# Nanobody substitutions against an RCK C-terminal domain-containing protein

The target is an RCK C-terminal domain-containing protein from Actinomycetes.

Target sequence: MAQRWEADRTAGFGRRLGKSAAELGLSDNNPSCPDVWELDNGDVVVIGRDLTDDYATRLPEGVSVGADERLVVIPRATILAAKDDLV

Starting nanobody, numbered sequentially rather than by an antibody scheme: QVQLVESGGGLVQAGGSLRLSCAASGYTSGIYRMGWFRQAPGKEREGVAAMFRSTGLALYADSVKGRFTISRDKGKNTVYLQMDSLKPEDTATYYCAARSLGPHGQSIKHWGQGTQVTVSS

A model of the two together, with the target as the first chain:
């Protein structure tokens, strides 16, 4: 049986990767999405706009979103700012 | 208070190997990752390898993948960096680093004193 990844529901937040939405000029001074965080088990949290329904009939070939999954959209700047924090 | 003590640095010829060790002591219960950074003269300090405490997941910089291996002891408070196929470009001060969670969930970074690795051609 092939091993597959499962999220660990007990993992806690560690540190932000990159910069906050406010620091990137994508929101006001309050914390909000978009955001990227390292969890204490090494997995990564992404907070973005939930566009699961908007893309449901427009997914590329070979791509699916499962019943317990969501499709989220973030600005490119958010992931670029996280790049040097990945290791 | 977390204290990190590195050992194992030295002078080695290109193609050779070294093994670095880092022991964490003091208030270690909150540590969730340990790893290695390096800094060469005139360059920014860069991440080399890291290991997460709970899962043992290992991360590597692209420049060292396949040559360096991070590992740990059974107690999970000592990490090792096995450095094989060393190149002159690996010459740097190597720093042990750890991250812990503070009482309000903030990530706190801890540094060792550093150990010199010199790779001669």
């Amino acid at each position: 049986m092939a091993q597959r990844w499962e999220a660990d529901r007990t993992a806690g937040f560690g540190r932000r990767l990159g910069k906050s939405a406010a620091e990137l000029g994508l929101s006001d001074n309050n914390p909000s999405c978009p955001d990227v965080w390292e969890l204490d088990n090494g997995d990564v949290v992404v907070i973005g706009r939930d566009l699961t329904d908007d893309y449901a009939t427009r997914l590329p070939e070979g791509v699916s979103v499962g019943a317990d999954e969501r499709l989220v959209v973030i600005p490119r700047a958010t992931i670029l700012a996280a790049k040097d924090d990945l290791v | 208070q977390v204290q990190l003590v590195e050992s194992g640095g030295g002078l080695v010829q290109a193609g050779g190997s070294l093994r670095l060790s880092c022991a964490a002591s003091g208030y270690t219960s909150g540590i969730y990752r340990m790893g290695w950074f390096r800094q060469a003269p005139g360059k920014e300090r860069e991440g080399v390898a890291a290991m997460f405490r709970s899962t043992g997941l290992a991360l590597y910089a692209d420049s060292v993948k396949g040559r360096f291996t991070i590992s740990r002891d059974k107690g999970k408070n000592t990490v090792y960096l096995q450095m094989d196929s060393l190149k002159p470009e690996d010459t740097a001060t190597y720093y042990c680093a750890a991250r812990s969670l503070g009482p309000h969930g903030q990530s706190i970074k801890h540094w060792g004193q550093g150990t010199q690795v010199t790779v001669s051609s």

Every structure and outcome here is a computed prediction, and no binding has been measured.

## CDR1 and the target's Arg15 and Glu38

Step 1 applies p.Tyr32Leu and p.Arg33Pro to the starting nanobody, and the result ranks far worse. In the parent, meaning the best design so far, Tyr32 rests against target Gly14 and Asp40 and hydrogen-bonds to Glu38. Binder Arg33 forms a salt bridge with that same glutamate. Neither new side chain can supply these polar bonds, which may be why the model finds no reliable binding position.

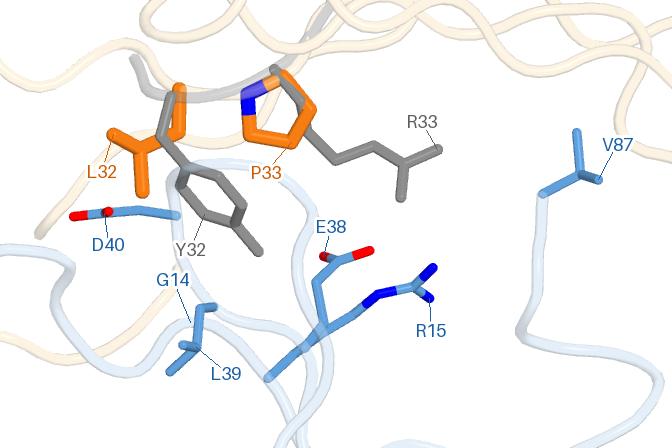
The p.Tyr32Leu and p.Arg33Pro variant is overlaid on the parent's pose near target Gly14, Glu38 and Asp40, with old side chains gray, new ones orange and target residues blue. Here and below, any dashes link polar atoms that lie close in one sampled model; the text follows the consensus of the predictions, so the two can differ.

Step 2, p.Arg33Phe with p.Arg99Gln in CDR3, is expected to hurt badly. Both arginines sit near target Arg15, so removing them might seem to relieve repulsion. However, phenylalanine cannot keep the salt bridge to target Glu38, and Arg99 also makes side-chain contact with Arg15. The variant has no dependable pose.

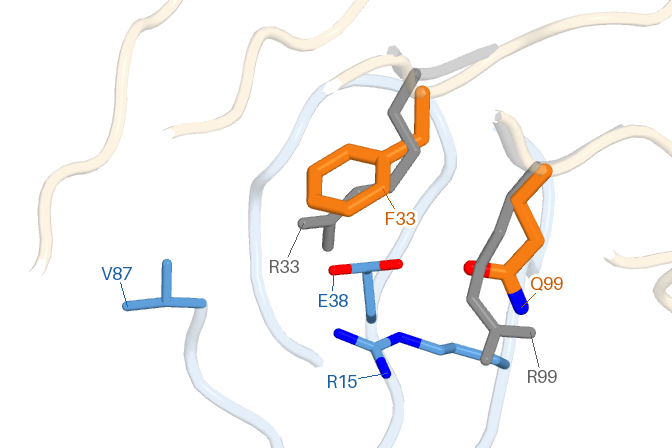
The p.Arg33Phe and p.Arg99Gln variant is laid onto the parent's pose beside target Arg15 and Glu38.

## CDR2 and the neighboring loops

Step 3 combines p.Tyr32Trp with p.Ser54Arg and ranks better, becoming the parent. Trp32 gives up tyrosine's hydrogen bond, but its broader ring lies against target Gly14, Arg15, Glu38 and Asp40. In CDR2, Ser54 only grazes target Asp40 and Asn41. Arg54 forms salt bridges with target Asp8 and Asp40, hydrogen-bonds to Thr10's side chain and backbone, and touches Ala11 and Asn41. A long, positive side chain plausibly suits these acidic loops, although the credit belongs to the pair. Binder Thr55 loses its hydrogen bond to the target's Asn41 backbone.

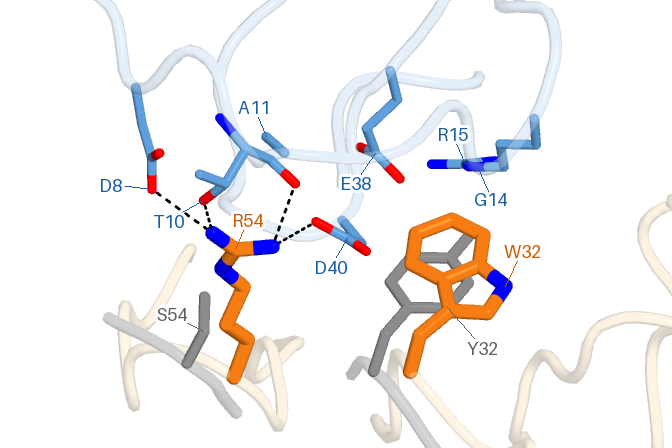
Substitutions p.Tyr32Trp and p.Ser54Arg appear with target Asp8, Thr10, Gly14, Arg15, Glu38 and Asp40.

With p.Phe52Trp and p.Ser107Arg, step 4 is much less likely to bind, by the model. The parent's Phe52 nestles against target Glu38, Asn41 and Gly42, while Ser107 in CDR3 touches target Arg15. The variant cannot be placed with confidence. A larger ring may not fit, and the new arginine may repel target Arg15.

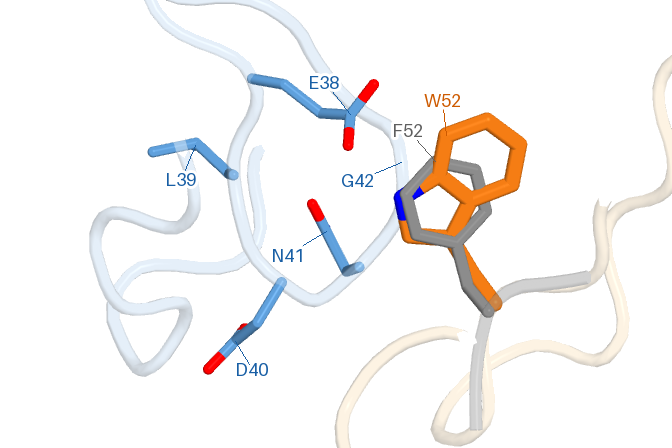
Substitution p.Phe52Trp is shown beside target Glu38 through Gly42.

Step 5 pairs p.Arg54Ser with p.Ser100Thr and ranks worse. Back at position 54, serine only skims target Asp40 and Asn41, and the salt bridges and bonds to Thr10 disappear. Neither residue at binder position 100 keeps in touch with the target, so losing Arg54 is the likelier cause.

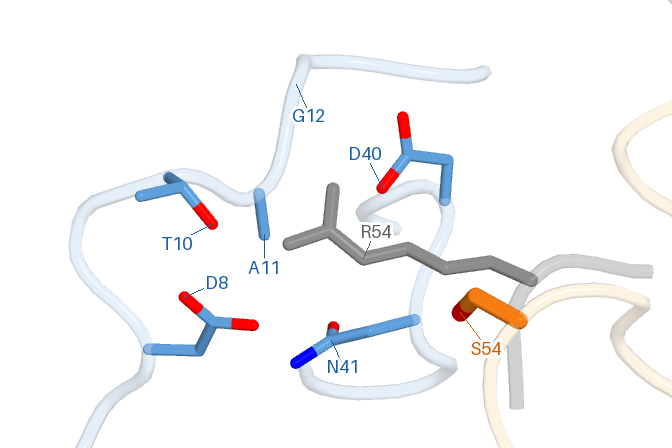
Substitution p.Arg54Ser is drawn with target Asp8, Thr10, Asp40 and Asn41.

In step 6, p.Phe52His and p.Leu59Ile are expected to hurt severely. Histidine puts a smaller, more polar ring where Phe52 meets the target around Gly42. Leu59, also in CDR2, only brushes target Leu86 and Val87. No credible pose emerges, perhaps because of the ring change, though isoleucine cannot be cleared.

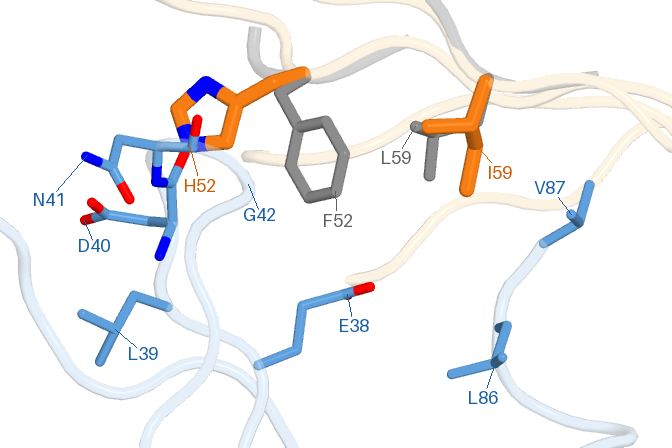
The p.Phe52His and p.Leu59Ile variant is superimposed on the parent's pose near target Glu38, Gly42, Leu86 and Val87.

Step 7 brings p.Trp32Glu and p.Ala50Ile, and it ranks far below the parent. Glutamate removes the broad ring and would put negative charge near target Glu38 and Asp40. Isoleucine adds bulk where binder Ala50 just reaches target Val87. Repulsion or crowding could explain why the model cannot settle on a complex.

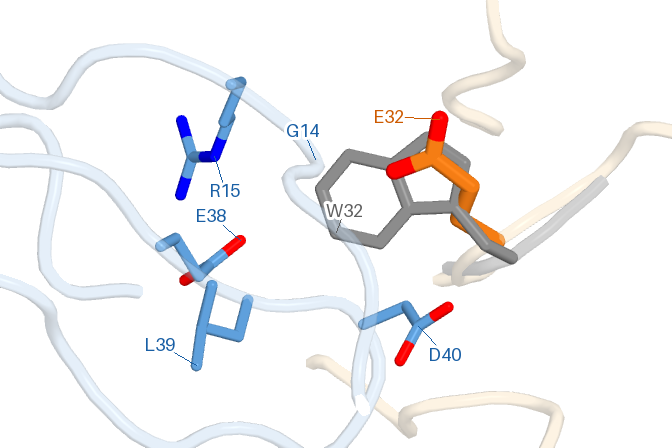
Substitution p.Trp32Glu, overlaid on the parent's pose, is shown near target Gly14, Arg15, Glu38 and Asp40.

The model rates step 8, p.Arg54Asn with p.Leu59Gln, much less likely to bind. Asparagine lacks the charge to pair with target Asp8 and Asp40, and glutamine brings a polar group toward hydrophobic Leu86 and Val87. The pose becomes uncertain. Since the Ser54 variant keeps its pose, losing arginine may not be the whole explanation.

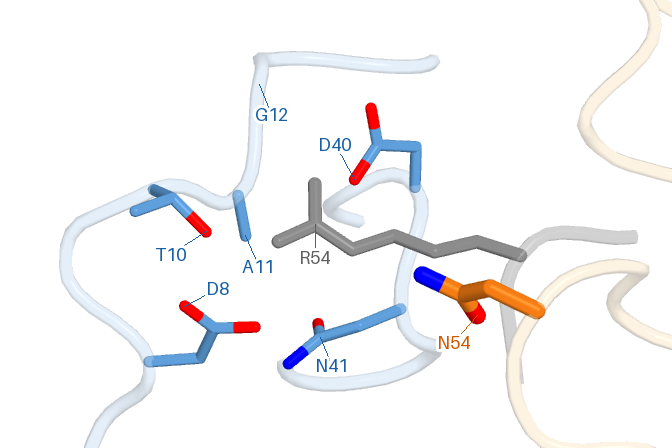
Substitution p.Arg54Asn appears among target Asp8, Thr10, Asp40 and Asn41.

Step 9, p.Trp32Gln plus p.Phe52Leu, ranks far worse and yields no trustworthy pose. In the parent, both rings touch target Glu38, with Trp32 extending toward Gly14 and Phe52 toward Gly42. Smaller, nonaromatic side chains probably cover this surface poorly.

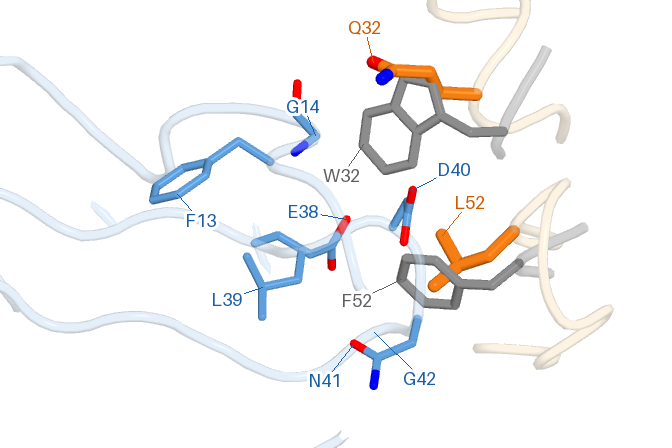
Substitutions p.Trp32Gln and p.Phe52Leu are shown with target Gly14 and Glu38 through Gly42.

## CDR3 and the edges of the interface

Step 10 introduces p.Arg33Gln and p.Ser107Thr, which are expected to hurt. Gln33 hydrogen-bonds to target Glu38 in place of arginine's salt bridge and close packing. Thr107 touches target Arg15, as serine does. This suggests that the charge pair is worth more than relief from the repulsion between binder Arg33 and target Arg15.

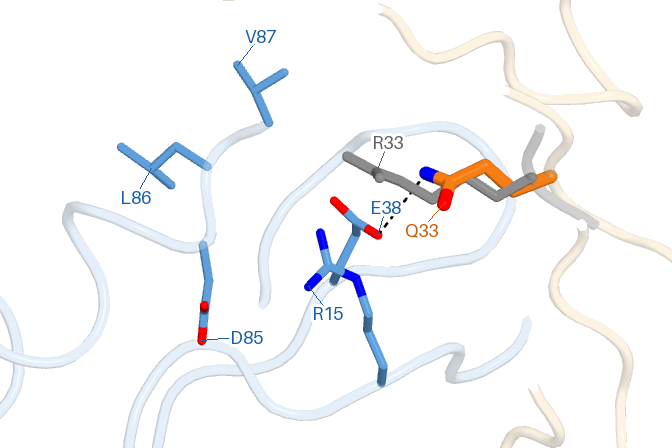
Substitution p.Arg33Gln is drawn near target Arg15, Glu38 and Val87.

Substitutions p.Leu57Trp and p.Ser107Tyr make step 11 rank far worse. In CDR2, Trp57 lies against target Gly42, which leucine only grazes. Tyr107 exchanges serine's contact with target Arg15 for Gly14 and Trp37, and binder Leu59 settles against target Val87. These contacts do not explain so large a drop.

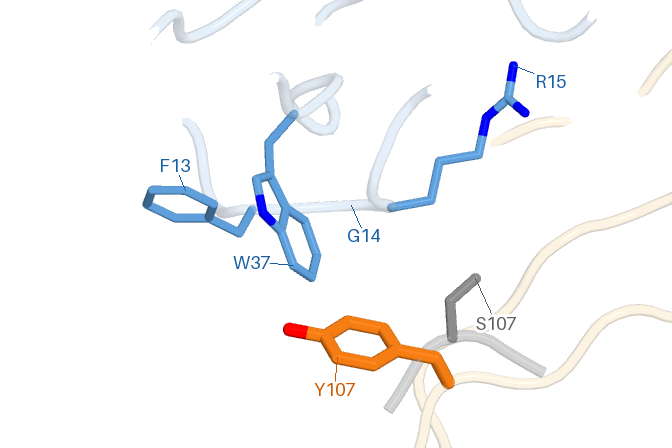
Substitution p.Ser107Tyr appears beside target Gly14, Arg15 and Trp37.

Step 12, p.Leu59Trp with p.Leu101Gln, is predicted to be far less likely to bind. Both leucines make only glancing contact, Leu59 with target Leu86 and Val87, and Leu101 in CDR3 with target Phe13 and Gly14. Yet the variant has no reliable pose, and those faint contacts give little clue why.

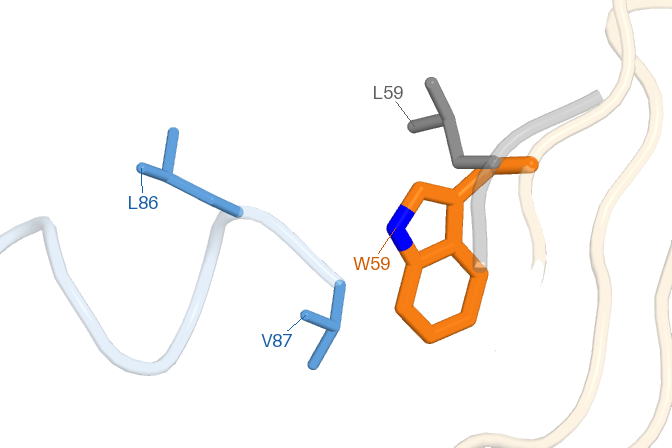
Substitution p.Leu59Trp is shown next to target Leu86 and Val87.

For step 13, p.Arg99Lys and p.Ser107Thr are expected to hurt a great deal. Lys99 stays against target Arg15, like charge included, while Thr107 leaves Arg15 and hydrogen-bonds to the Gly14 backbone. Binder Arg33 and Thr55 gain hydrogen bonds to the target backbone at Val87 and Asn41, respectively, and binder Arg54 loses touch with target Ala11. The contacts leave the decline unexplained, a reminder that added hydrogen bonds do not guarantee improvement.

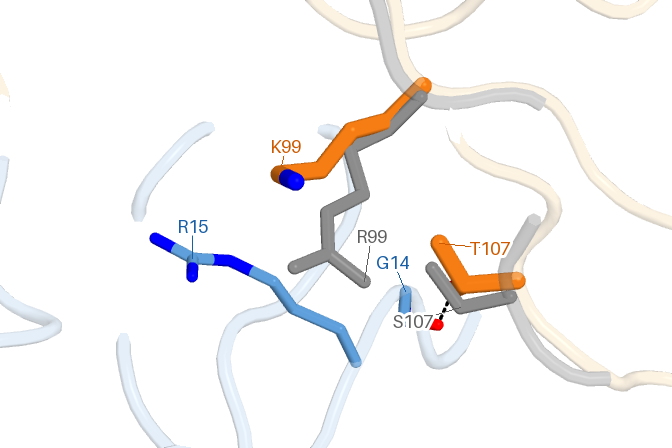
Substitutions p.Arg99Lys and p.Ser107Thr are drawn with target Gly14 and Arg15.

Step 14 tries p.Leu57Tyr with p.Ser107Leu and ranks far worse. Tyr57 keeps none of leucine's light contact with target Asn41 and Gly42, and Leu107 meets target Trp37 instead of Arg15. Binder Arg33 no longer lies closely against target Glu38, nor Arg54 against Ala11. The added bulk may shift the nanobody on its site.

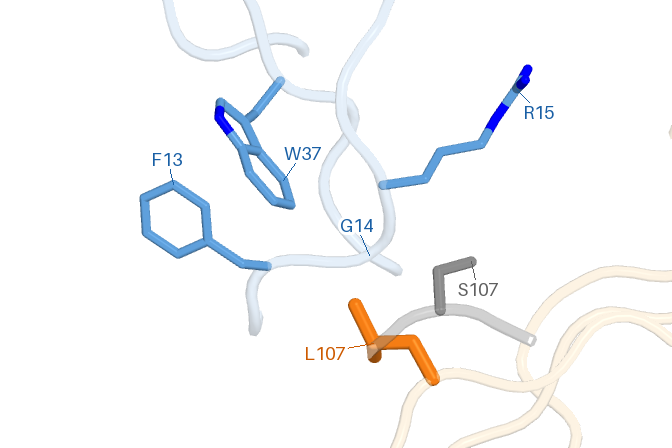
Substitution p.Ser107Leu appears near target Arg15 and Trp37.

## Around the target's Asp40 and Asn41

Step 15 joins p.Thr55Asn to p.Leu101Arg, ranks better and becomes the parent. Asn55 keeps threonine's contact with target Asn41 and restores the backbone hydrogen bond lost in step 3. Where Leu101 only skims the surface, Arg101 hydrogen-bonds to the target's Phe13 backbone and forms a salt bridge with Asp40. Binder Phe52 now touches that aspartate too. Both new side chains seem well matched to these polar loops, though their contributions cannot be separated.

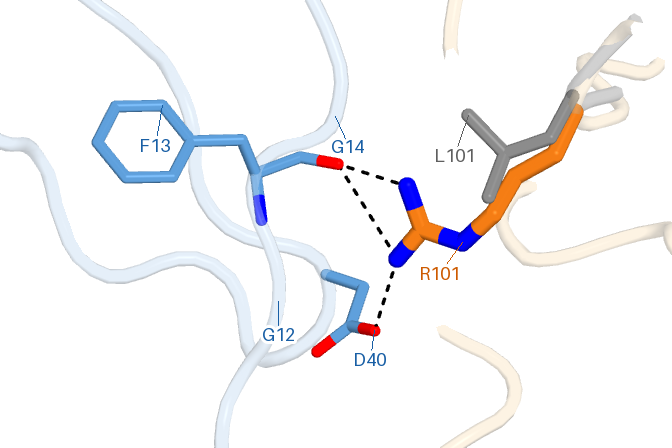
Substitution p.Leu101Arg is shown with target Phe13, Gly14 and Asp40.

By the model, step 16, p.Asn55Tyr with p.Leu59Val, is less likely to bind. Tyr55 still touches target Asn41, but trades the backbone hydrogen bond for one to Asp8. Val59 rests against target Val87, whereas leucine only brushes Leu86, and binder Phe52 loses contact with target Asp40. The new contacts apparently fail to repay a looser hold on the Asp40 loop.

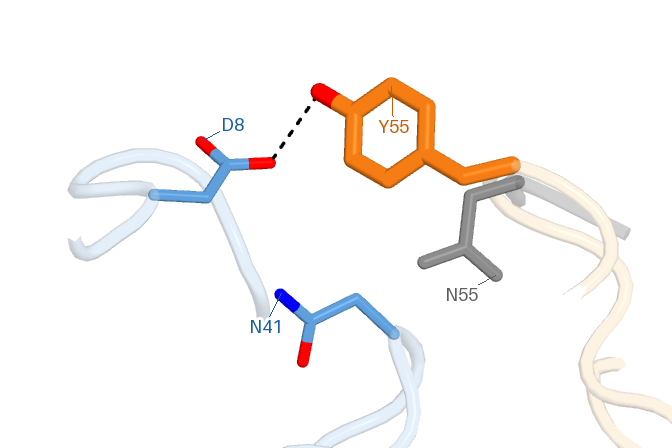
Substitution p.Asn55Tyr is drawn beside target Asp8 and Asn41.

In step 17, p.Trp32Leu and p.Phe52Leu rank far worse, leaving no convincing pose. Both parent rings lie against target Glu38 and Asp40. Leucines keep the hydrophobic character but lack flat aromatic faces, so size and shape probably matter at one or both positions.

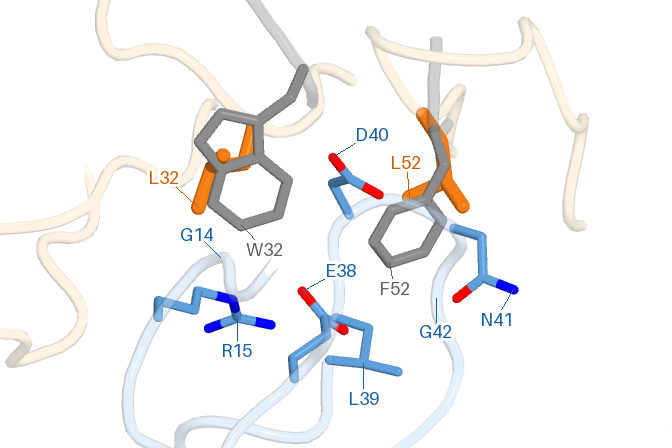
Substitutions p.Trp32Leu and p.Phe52Leu appear with target Gly14, Arg15 and Glu38 through Gly42.

Step 18, p.Arg54Lys with p.Ser107Asn, ranks about level with the parent, which is retained. Lys54 keeps the salt bridge to target Asp8 and a hydrogen bond to Thr10, but loses those to Asp40 and the Thr10 backbone, respectively. Asn107 touches target Gly14 and Arg15 only lightly. A long, positive side chain may be enough at position 54 when binder Arg101 is there to pair with target Asp40.

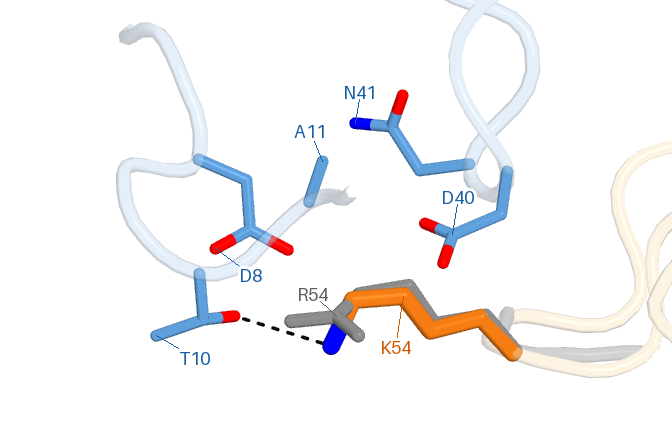
Substitution p.Arg54Lys is shown with target Asp8, Thr10, Ala11, Asp40 and Asn41.

## The interface as a whole

The best design comes from step 15 and carries p.Tyr32Trp, p.Ser54Arg, p.Thr55Asn and p.Leu101Arg. It ranks far better than the start, and its predicted interface is moderately confident.

Final sequence: QVQLVESGGGLVQAGGSLRLSCAASGYTSGIWRMGWFRQAPGKEREGVAAMFRRNGLALYADSVKGRFTISRDKGKNTVYLQMDSLKPEDTATYYCAARSRGPHGQSIKHWGQGTQVTVSS

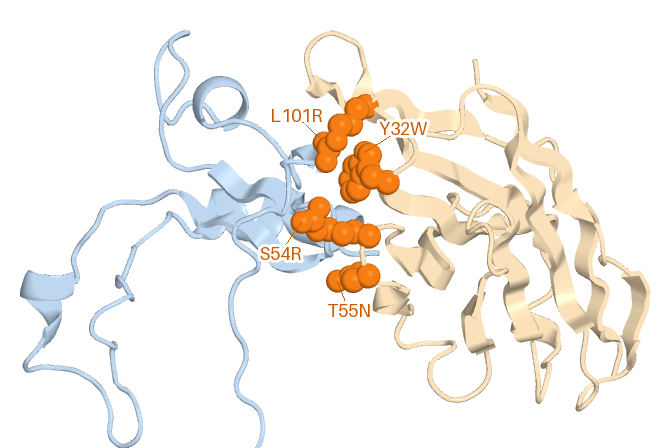
The whole final complex shows the target in pale blue, the binder in pale orange and the side chains that differ from the start as orange spheres.

The predictions favor a binder that meets the target's acidic residues with long, positive side chains: Arg33 for target Glu38, arginine or perhaps lysine at 54 for target Asp8, and Arg101 for target Asp40. They favor aromatic Trp32 and Phe52 over the surface formed by target Gly14 and Glu38 through Gly42, with Asn55 bonding to the target's Asn41 backbone. Beside target Arg15, they favor keeping Arg99 despite its like charge, and a small polar residue such as serine at 107.

The predictions disfavor nonaromatic residues at binder position 32, replacements for Phe52 or Leu59, loss of positive charge at 33 or 54, and bulky residues at 57 or 107. Because every step changes a pair of residues, these preferences are inferred from combinations rather than established for any one position.